A binder for this site on the 4'-phosphopantetheinyl transferase from Variovorax had to accommodate a chemically mixed surface, where arginines, lysines and acidic groups lay among aromatic and methionine side chains. Covering such a surface strips water from polar groups, which then need new partners. All structures and binding outcomes described here were computed rather than measured.

Target sequence: MSIAPVARPTSDLVWRVDLDAPPVDASCLSQAERDRAARFVFQRDRERFIAAHVTLRQILSSHTGVAASQLEFVQGEAGKPALVRPAGVQFNLSHSKSVALVAIGNGAAEIGVDIEVLRPMPDAEAMAASYFTEAEQRALAAVPASLRERAFLTCWTRKEACLKAIGLGLGVDTRTFEAGVDAHDREVLMPMDDGKVLVAVSSFDGGEGVVCAIARRLFTETGANRPTHESELYA

Starting minibinder, 71 residues: MKVISSDPDSGSPSARLFDDGTISLSPSFDRETVDALKSLGISEDVIRKLHDEDISFIDPDGDLVEARYSR

Each step mutated the best design so far, called the reference. The first introduced Ser28Glu in a binder loop, where the serine had only grazed target Phe40, Asp45 and His95. Predicted affinity was lower, and the starting design remained the reference. The variant could not be placed reliably, although a longer, acidic side chain might have been repelled by Asp45.

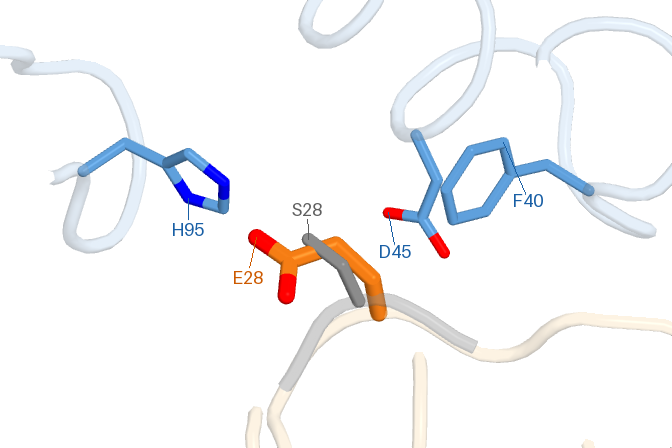
Ser28Glu is shown with target Phe40, Asp45 and His95, the old side chain in gray, the new one in orange and target residues in blue. Each close-up shows one of several predicted models, with close polar atoms joined by dashes; the discussion ignores those that don't recur across predictions.

Step 2 combined three loop mutations, Asp20Glu, Phe57Ile and Arg71Gly. Binder Phe57 had rested against target Met121 and Met127, Asp20 had brushed target Ser130, and Arg71 had no lasting contact. The variant was predicted to bind worse and was dropped. No dependable complex emerged. Removing an aromatic ring from the methionines was a plausible cost, but could not be separated from the other changes.

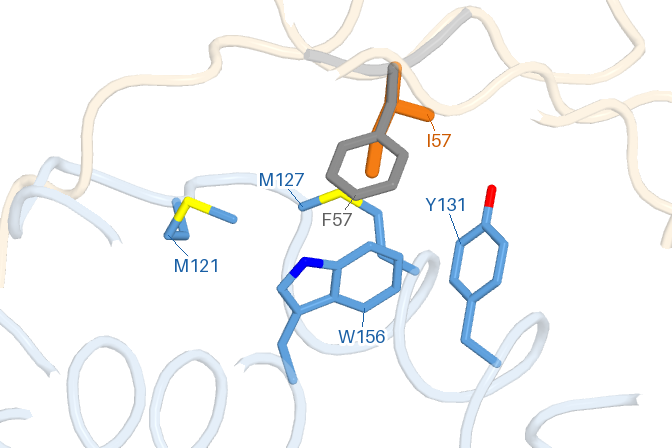
Phe57Ile is overlaid on the earlier design's pose, with target Met121, Met127, Tyr131 and Trp156.

In step 3, Ser10Thr added a methyl group to a loop residue in marginal contact with target Pro81, Asn92, Leu93 and Lys164. Predicted affinity was much higher, and this design became the reference. Thr10 packed against target Leu93 and His95 and formed backbone hydrogen bonds with Asn92 and Lys164. Elsewhere, binder Ile47 reached target Phe42, and binder Phe57 reached target Arg119. The branched side chain probably filled a small space while steadying the loop in a shape suited to hydrogen bonding.

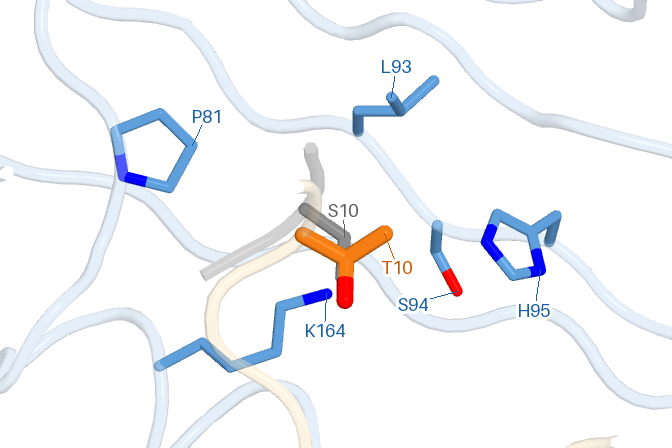
Ser10Thr is shown with target Pro81, Leu93, Ser94, His95 and Lys164.

Step 4 made Pro8Val in the same loop, replacing a proline that lay against target Arg36. By the model, the variant was far less likely to bind, and proline was kept. Valine still touched Arg36 and also met target Gln75, but binder Ser12 lost its hydrogen bond to target Lys164. Because proline restricts the backbone, its value may have lain in shaping the loop.

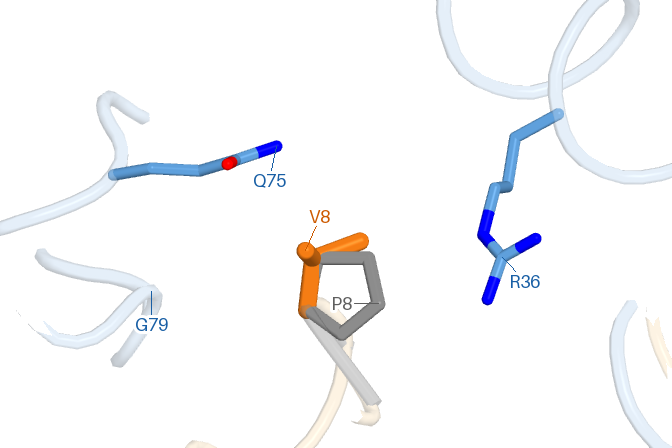
Pro8Val appears beside target Arg36, Gln75 and Gly79.

Step 5 brought together Phe29His, Phe57Tyr and Glu66Ala. In the binder's loops, Phe29 had packed against target Phe42 and made backbone hydrogen bonds with Val41 and Asp45, while Phe57 had contacted target Arg119, Met121 and Met127. Glu66, in its third helix, had paired with Arg119. Predicted affinity was far lower, so the reference stood. His29 preserved the old contacts, whereas Tyr57 and Ala66 held none. These losses suggested damage around Arg119 and the methionines, where a tyrosine hydroxyl may have fitted poorly, though no mutation was isolated.

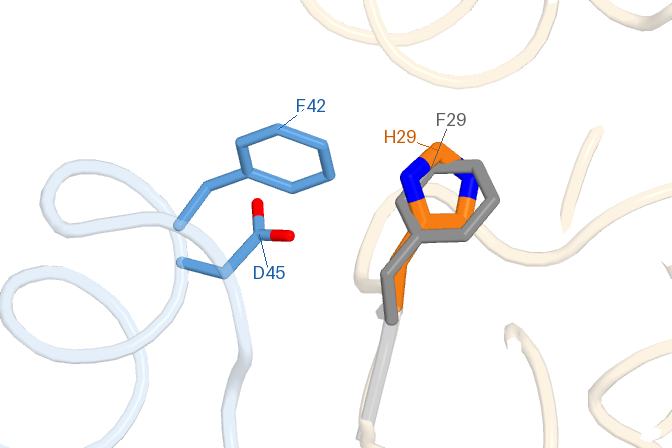
Phe29His is shown with target Phe42 and Asp45.

In step 6, Arg68Glu reversed the charge of a loop residue that had paired with target Asp123 in the starting design but had no steady partner in the reference. Predicted affinity was essentially unchanged, and the mutation was not adopted at this step. Glu68 also made no lasting contact, which probably explained the tolerance.

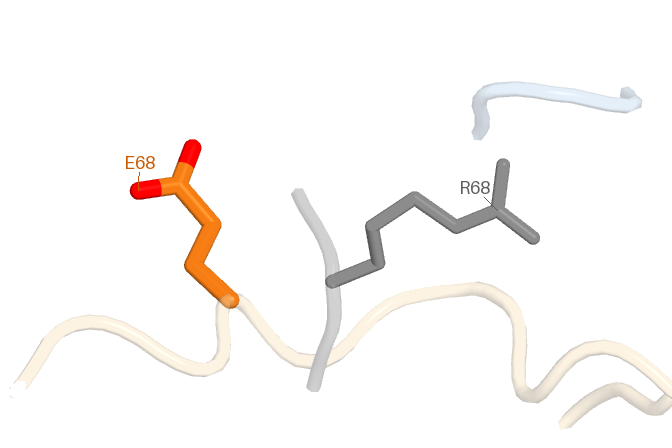
Arg68Glu is shown with no target residue near enough to draw.

Step 7 combined Arg31Tyr, His51Tyr and Glu66Ser, one in each binder helix. Arg31 had shared a backbone hydrogen bond with target Arg39, His51 had lain against target Phe42 and Arg44 and hydrogen-bonded to the latter, and Glu66 had paired with target Arg119. The design was predicted to bind much worse and was discarded. Its placement was too uncertain to reveal a cause, though the larger ring at position 51 might have crowded its neighbours.

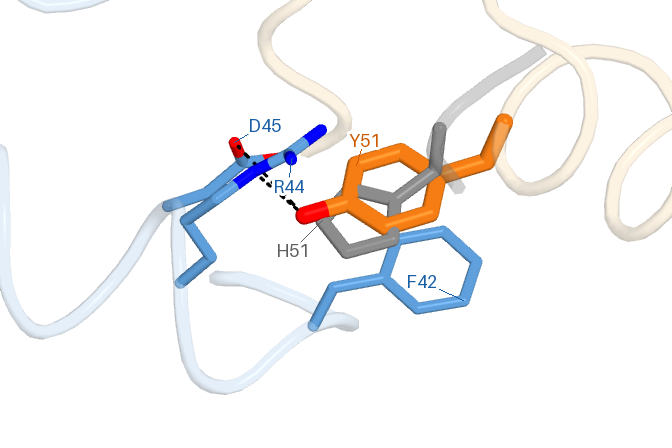
His51Tyr appears with target Phe42, Arg44 and Asp45.

Step 8 introduced Asp54Glu, Glu66Asp and Arg68Glu. Binder loop residue Asp54 had formed a salt bridge with target Arg44 and had packed and hydrogen-bonded with target Lys97. Glu66 had paired with target Arg119, and Arg68 had been free. The variant was predicted to bind better, and all three mutations entered the reference. Glu54 lay along Arg44 and Lys97 and formed a salt bridge with target Arg48, while Asp66 and Glu68 had no steady partners. Glutamate's extra reach into this basic cluster was the likeliest explanation, although Asp54Glu was not tested alone.

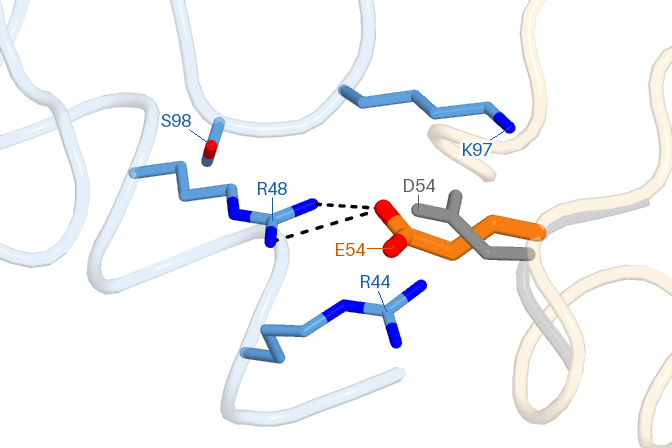
Asp54Glu is shown with target Arg44, Arg48, Lys97 and Ser98.

In step 9, Ser56Asn enlarged a loop residue that had just brushed target Arg119. By the model, the variant was about as likely to bind as the reference, which was retained. Asn56 packed against Arg119 and hydrogen-bonded to target Lys97. These added contacts may only have repaid the cost of removing water from the amide.

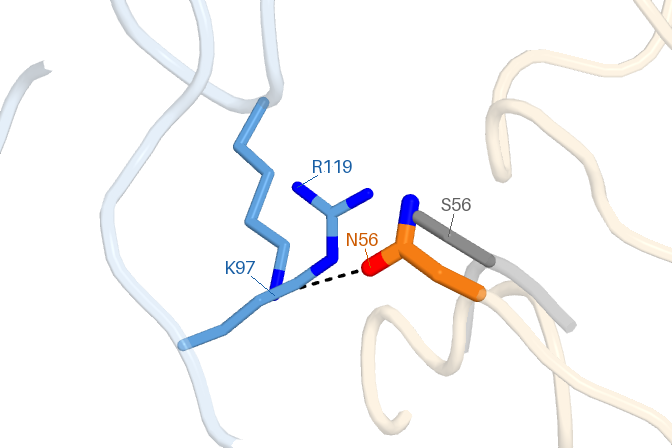
Ser56Asn appears beside target Lys97 and Arg119.

Step 10 made the loop mutations Pro8Ser, Phe29Ile and Asp30Trp. Pro8 had contacted target Arg36 and Gln75, and Phe29 target Val41, Phe42 and Asp45. Asp30 had formed a salt bridge with Arg36 while also touching target Arg39 and Phe40. Predicted affinity was lower, and none was carried forward. Ser8 made backbone hydrogen bonds with Arg36 and Gln75, Ile29 lost the backbone bond to Val41, and Trp30 packed against target Arg36, Phe40 and Phe49 without the salt bridge. Added bulk apparently did not make up for the lost polar pairings or a more flexible loop.

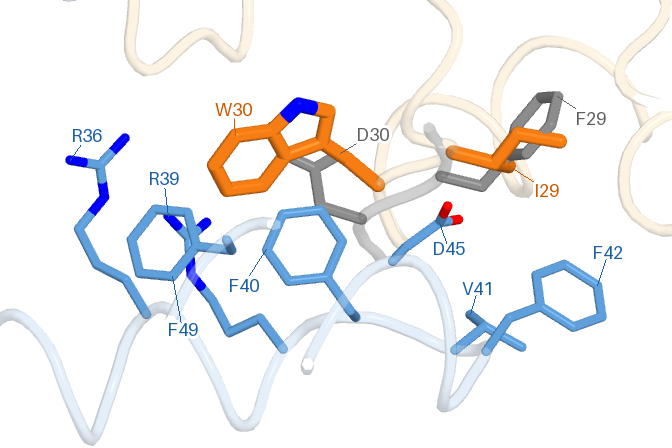
Asp30Trp and Phe29Ile are shown with target Arg36, Arg39, Phe40, Val41, Phe42, Asp45 and Phe49.

Step 11 combined Thr10Lys, Phe18Leu and Asp35Glu. Thr10 had engaged target Asn92, Leu93 and Lys164, and Phe18, on the binder's second strand, had sat among target Met127, Ser130, Tyr131 and Trp156. Asp35, in its first helix, had no steady contact. Predicted to bind far worse, the variant was set aside. The binder shifted, leaving Lys10 skimming target Ala78 and Gly79, and Leu18 touching only target Ala126 and Met127. Lysine was probably too long for the threonine's niche, and lost aromatic packing may have added to the cost.

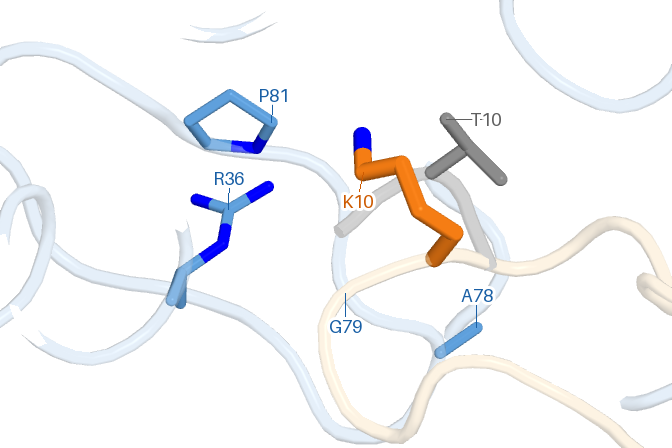
Thr10Lys is shown with target Arg36, Ala78, Gly79 and Pro81, the old binder overlaid on the new pose.

In step 12, Glu54Leu removed the loop carboxylate that had lain among target Arg44, Arg48 and Lys97. Predicted affinity was much lower, and glutamate stayed. Leu54 found no stable partner, and the binder moved, losing contacts from its Asp7 and Pro8 to target Arg36. This single mutation suggested that an acid facing the basic cluster helped to orient the whole binder.

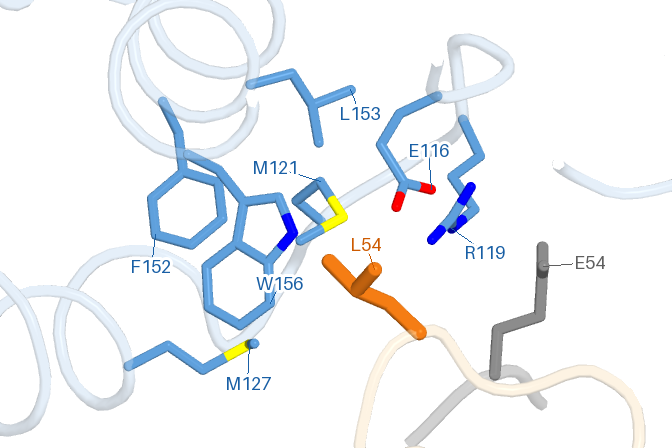
Glu54Leu is shown with target Glu116, Arg119, Met121, Met127, Phe152, Leu153 and Trp156, the old binder overlaid on the new pose.

Step 13 introduced Thr10Met, Val34Leu and Glu54Trp. Val34, in the binder's first helix, had touched target Val41, while Thr10 had nestled against target Leu93 and Glu54 had paired with target Arg48. The model rated this design far less likely to bind, and it was not kept. No reliable arrangement was found. Extra bulk at position 10 and lost charge at position 54 were both plausible causes, while the effect of Leu34 remained unknown.

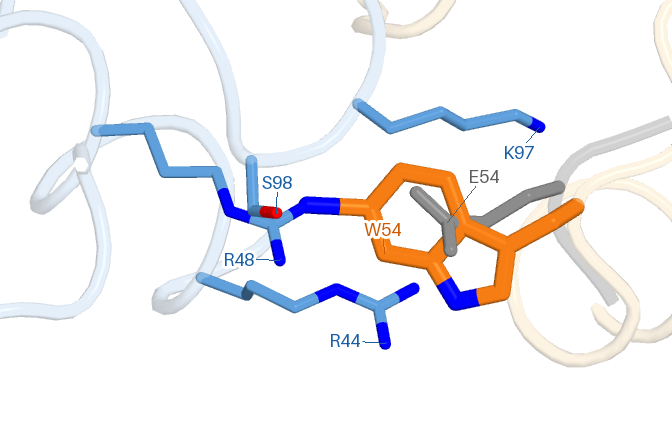
Glu54Trp appears with target Arg44, Arg48, Lys97 and Ser98.

Step 14 combined Phe18Leu, Glu54Ile and Tyr69Glu. Phe18 had occupied the patch around target Tyr131 and Trp156, Glu54 had faced the basic cluster, and binder loop residue Tyr69 had rested on target Pro120. The reference was retained because predicted affinity was far lower. The new contacts could not be assigned with confidence, but the result agreed with the other nonpolar replacements of Glu54, and removing two aromatic rings may have contributed.

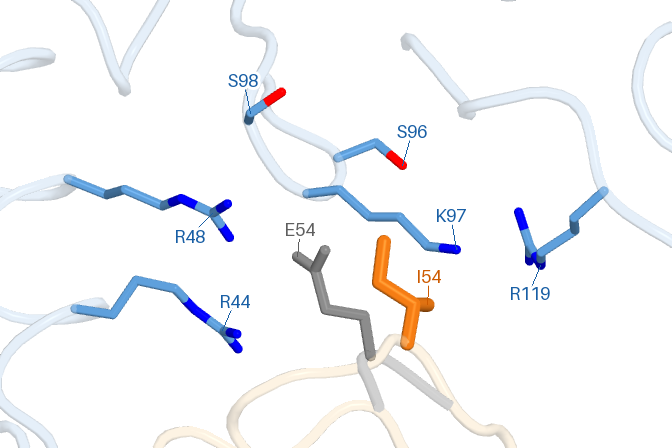
Glu54Ile is overlaid on the earlier design's pose, with target Arg44, Arg48, Ser96, Lys97, Ser98 and Arg119.

In step 15, Phe18Val alone shortened the strand residue that had contacted target Met127, Ser130, Tyr131 and Trp156. The variant was predicted to bind worse, and phenylalanine was kept. Like leucine in step 11, valine reached only target Ala126 and Met127. A large ring therefore seemed necessary to span the gap to the target's aromatic side chains.

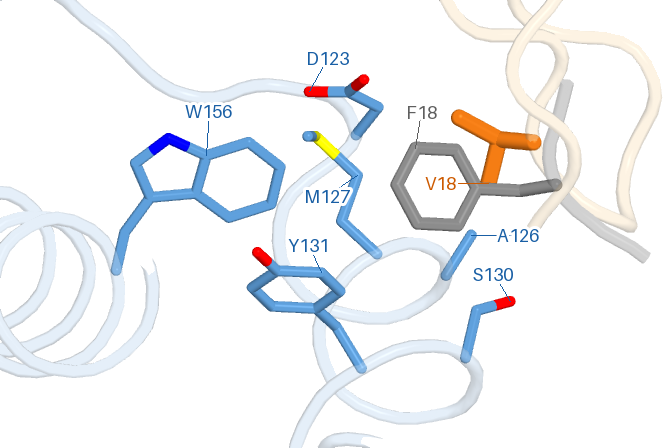
Phe18Val is shown with target Asp123, Ala126, Met127, Ser130, Tyr131 and Trp156.

Step 16 joined Arg31Glu to two reversions, Thr10Ser and Glu54Asp. Arg31 had packed and shared a backbone hydrogen bond with target Arg39, Thr10 had bonded to target Asn92 and Lys164, and Glu54 had paired with target Arg48. Predicted affinity was much lower, and the reference stood. Glu31 kept the Arg39 contacts, and Asp54 formed salt bridges with target Arg44 and Lys97 instead of Arg48, but Ser10 returned to glancing contact. Given step 3, losing threonine probably explained much of the decline, although the other mutations could have shared in it.

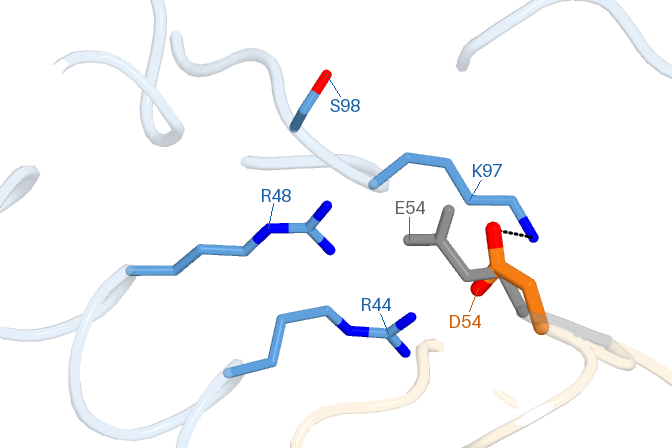
Glu54Asp appears with target Arg44, Arg48, Lys97 and Ser98.

The best design overall came from step 8 and carried Ser10Thr, Asp54Glu, Glu66Asp and Arg68Glu. It was predicted to bind far better than the starting design, with a confidently modelled interface.

Final sequence: MKVISSDPDTGSPSARLFDDGTISLSPSFDRETVDALKSLGISEDVIRKLHDEEISFIDPDGDLVDAEYSR

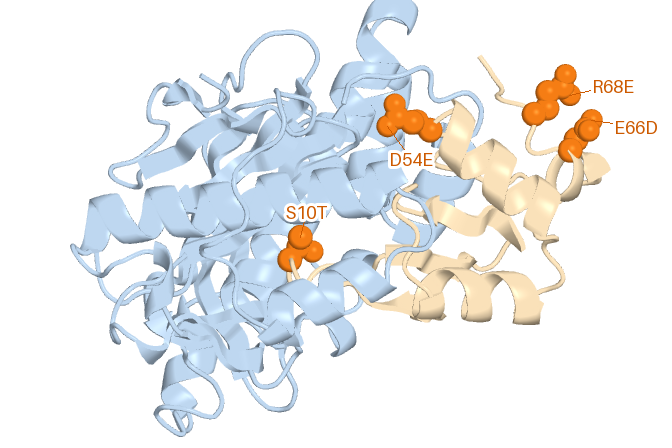
The whole final complex is shown with the target in pale blue, the binder in pale orange and the side chains that differ from the start as orange spheres.

The predictions favored four binder features, each supported by a single mutation. Position 10 suited a compact, branched threonine beside target Leu93, with backbone hydrogen bonds to Asn92 and Lys164, and position 8 suited a proline, probably to shape that loop. Position 54 called for an acid among target Arg44, Arg48 and Lys97, with glutamate apparently the better length. Position 18 preferred an aromatic ring that reached target Tyr131 and Trp156. With less certainty, the predictions also favored keeping binder Phe57 against the target methionines, Asp30 paired with target Arg36, and Phe29 and His51 around target Phe42.

Charge reversal at binder position 68 and extra polar contacts at position 56 made little predicted difference. The changes to avoid, by the model, were those that loosened or overfilled the loop carrying Pro8 and Thr10, placed an acid at position 28, traded Phe18 for a smaller aliphatic residue, or turned a nonpolar side chain toward the target's basic cluster from position 54.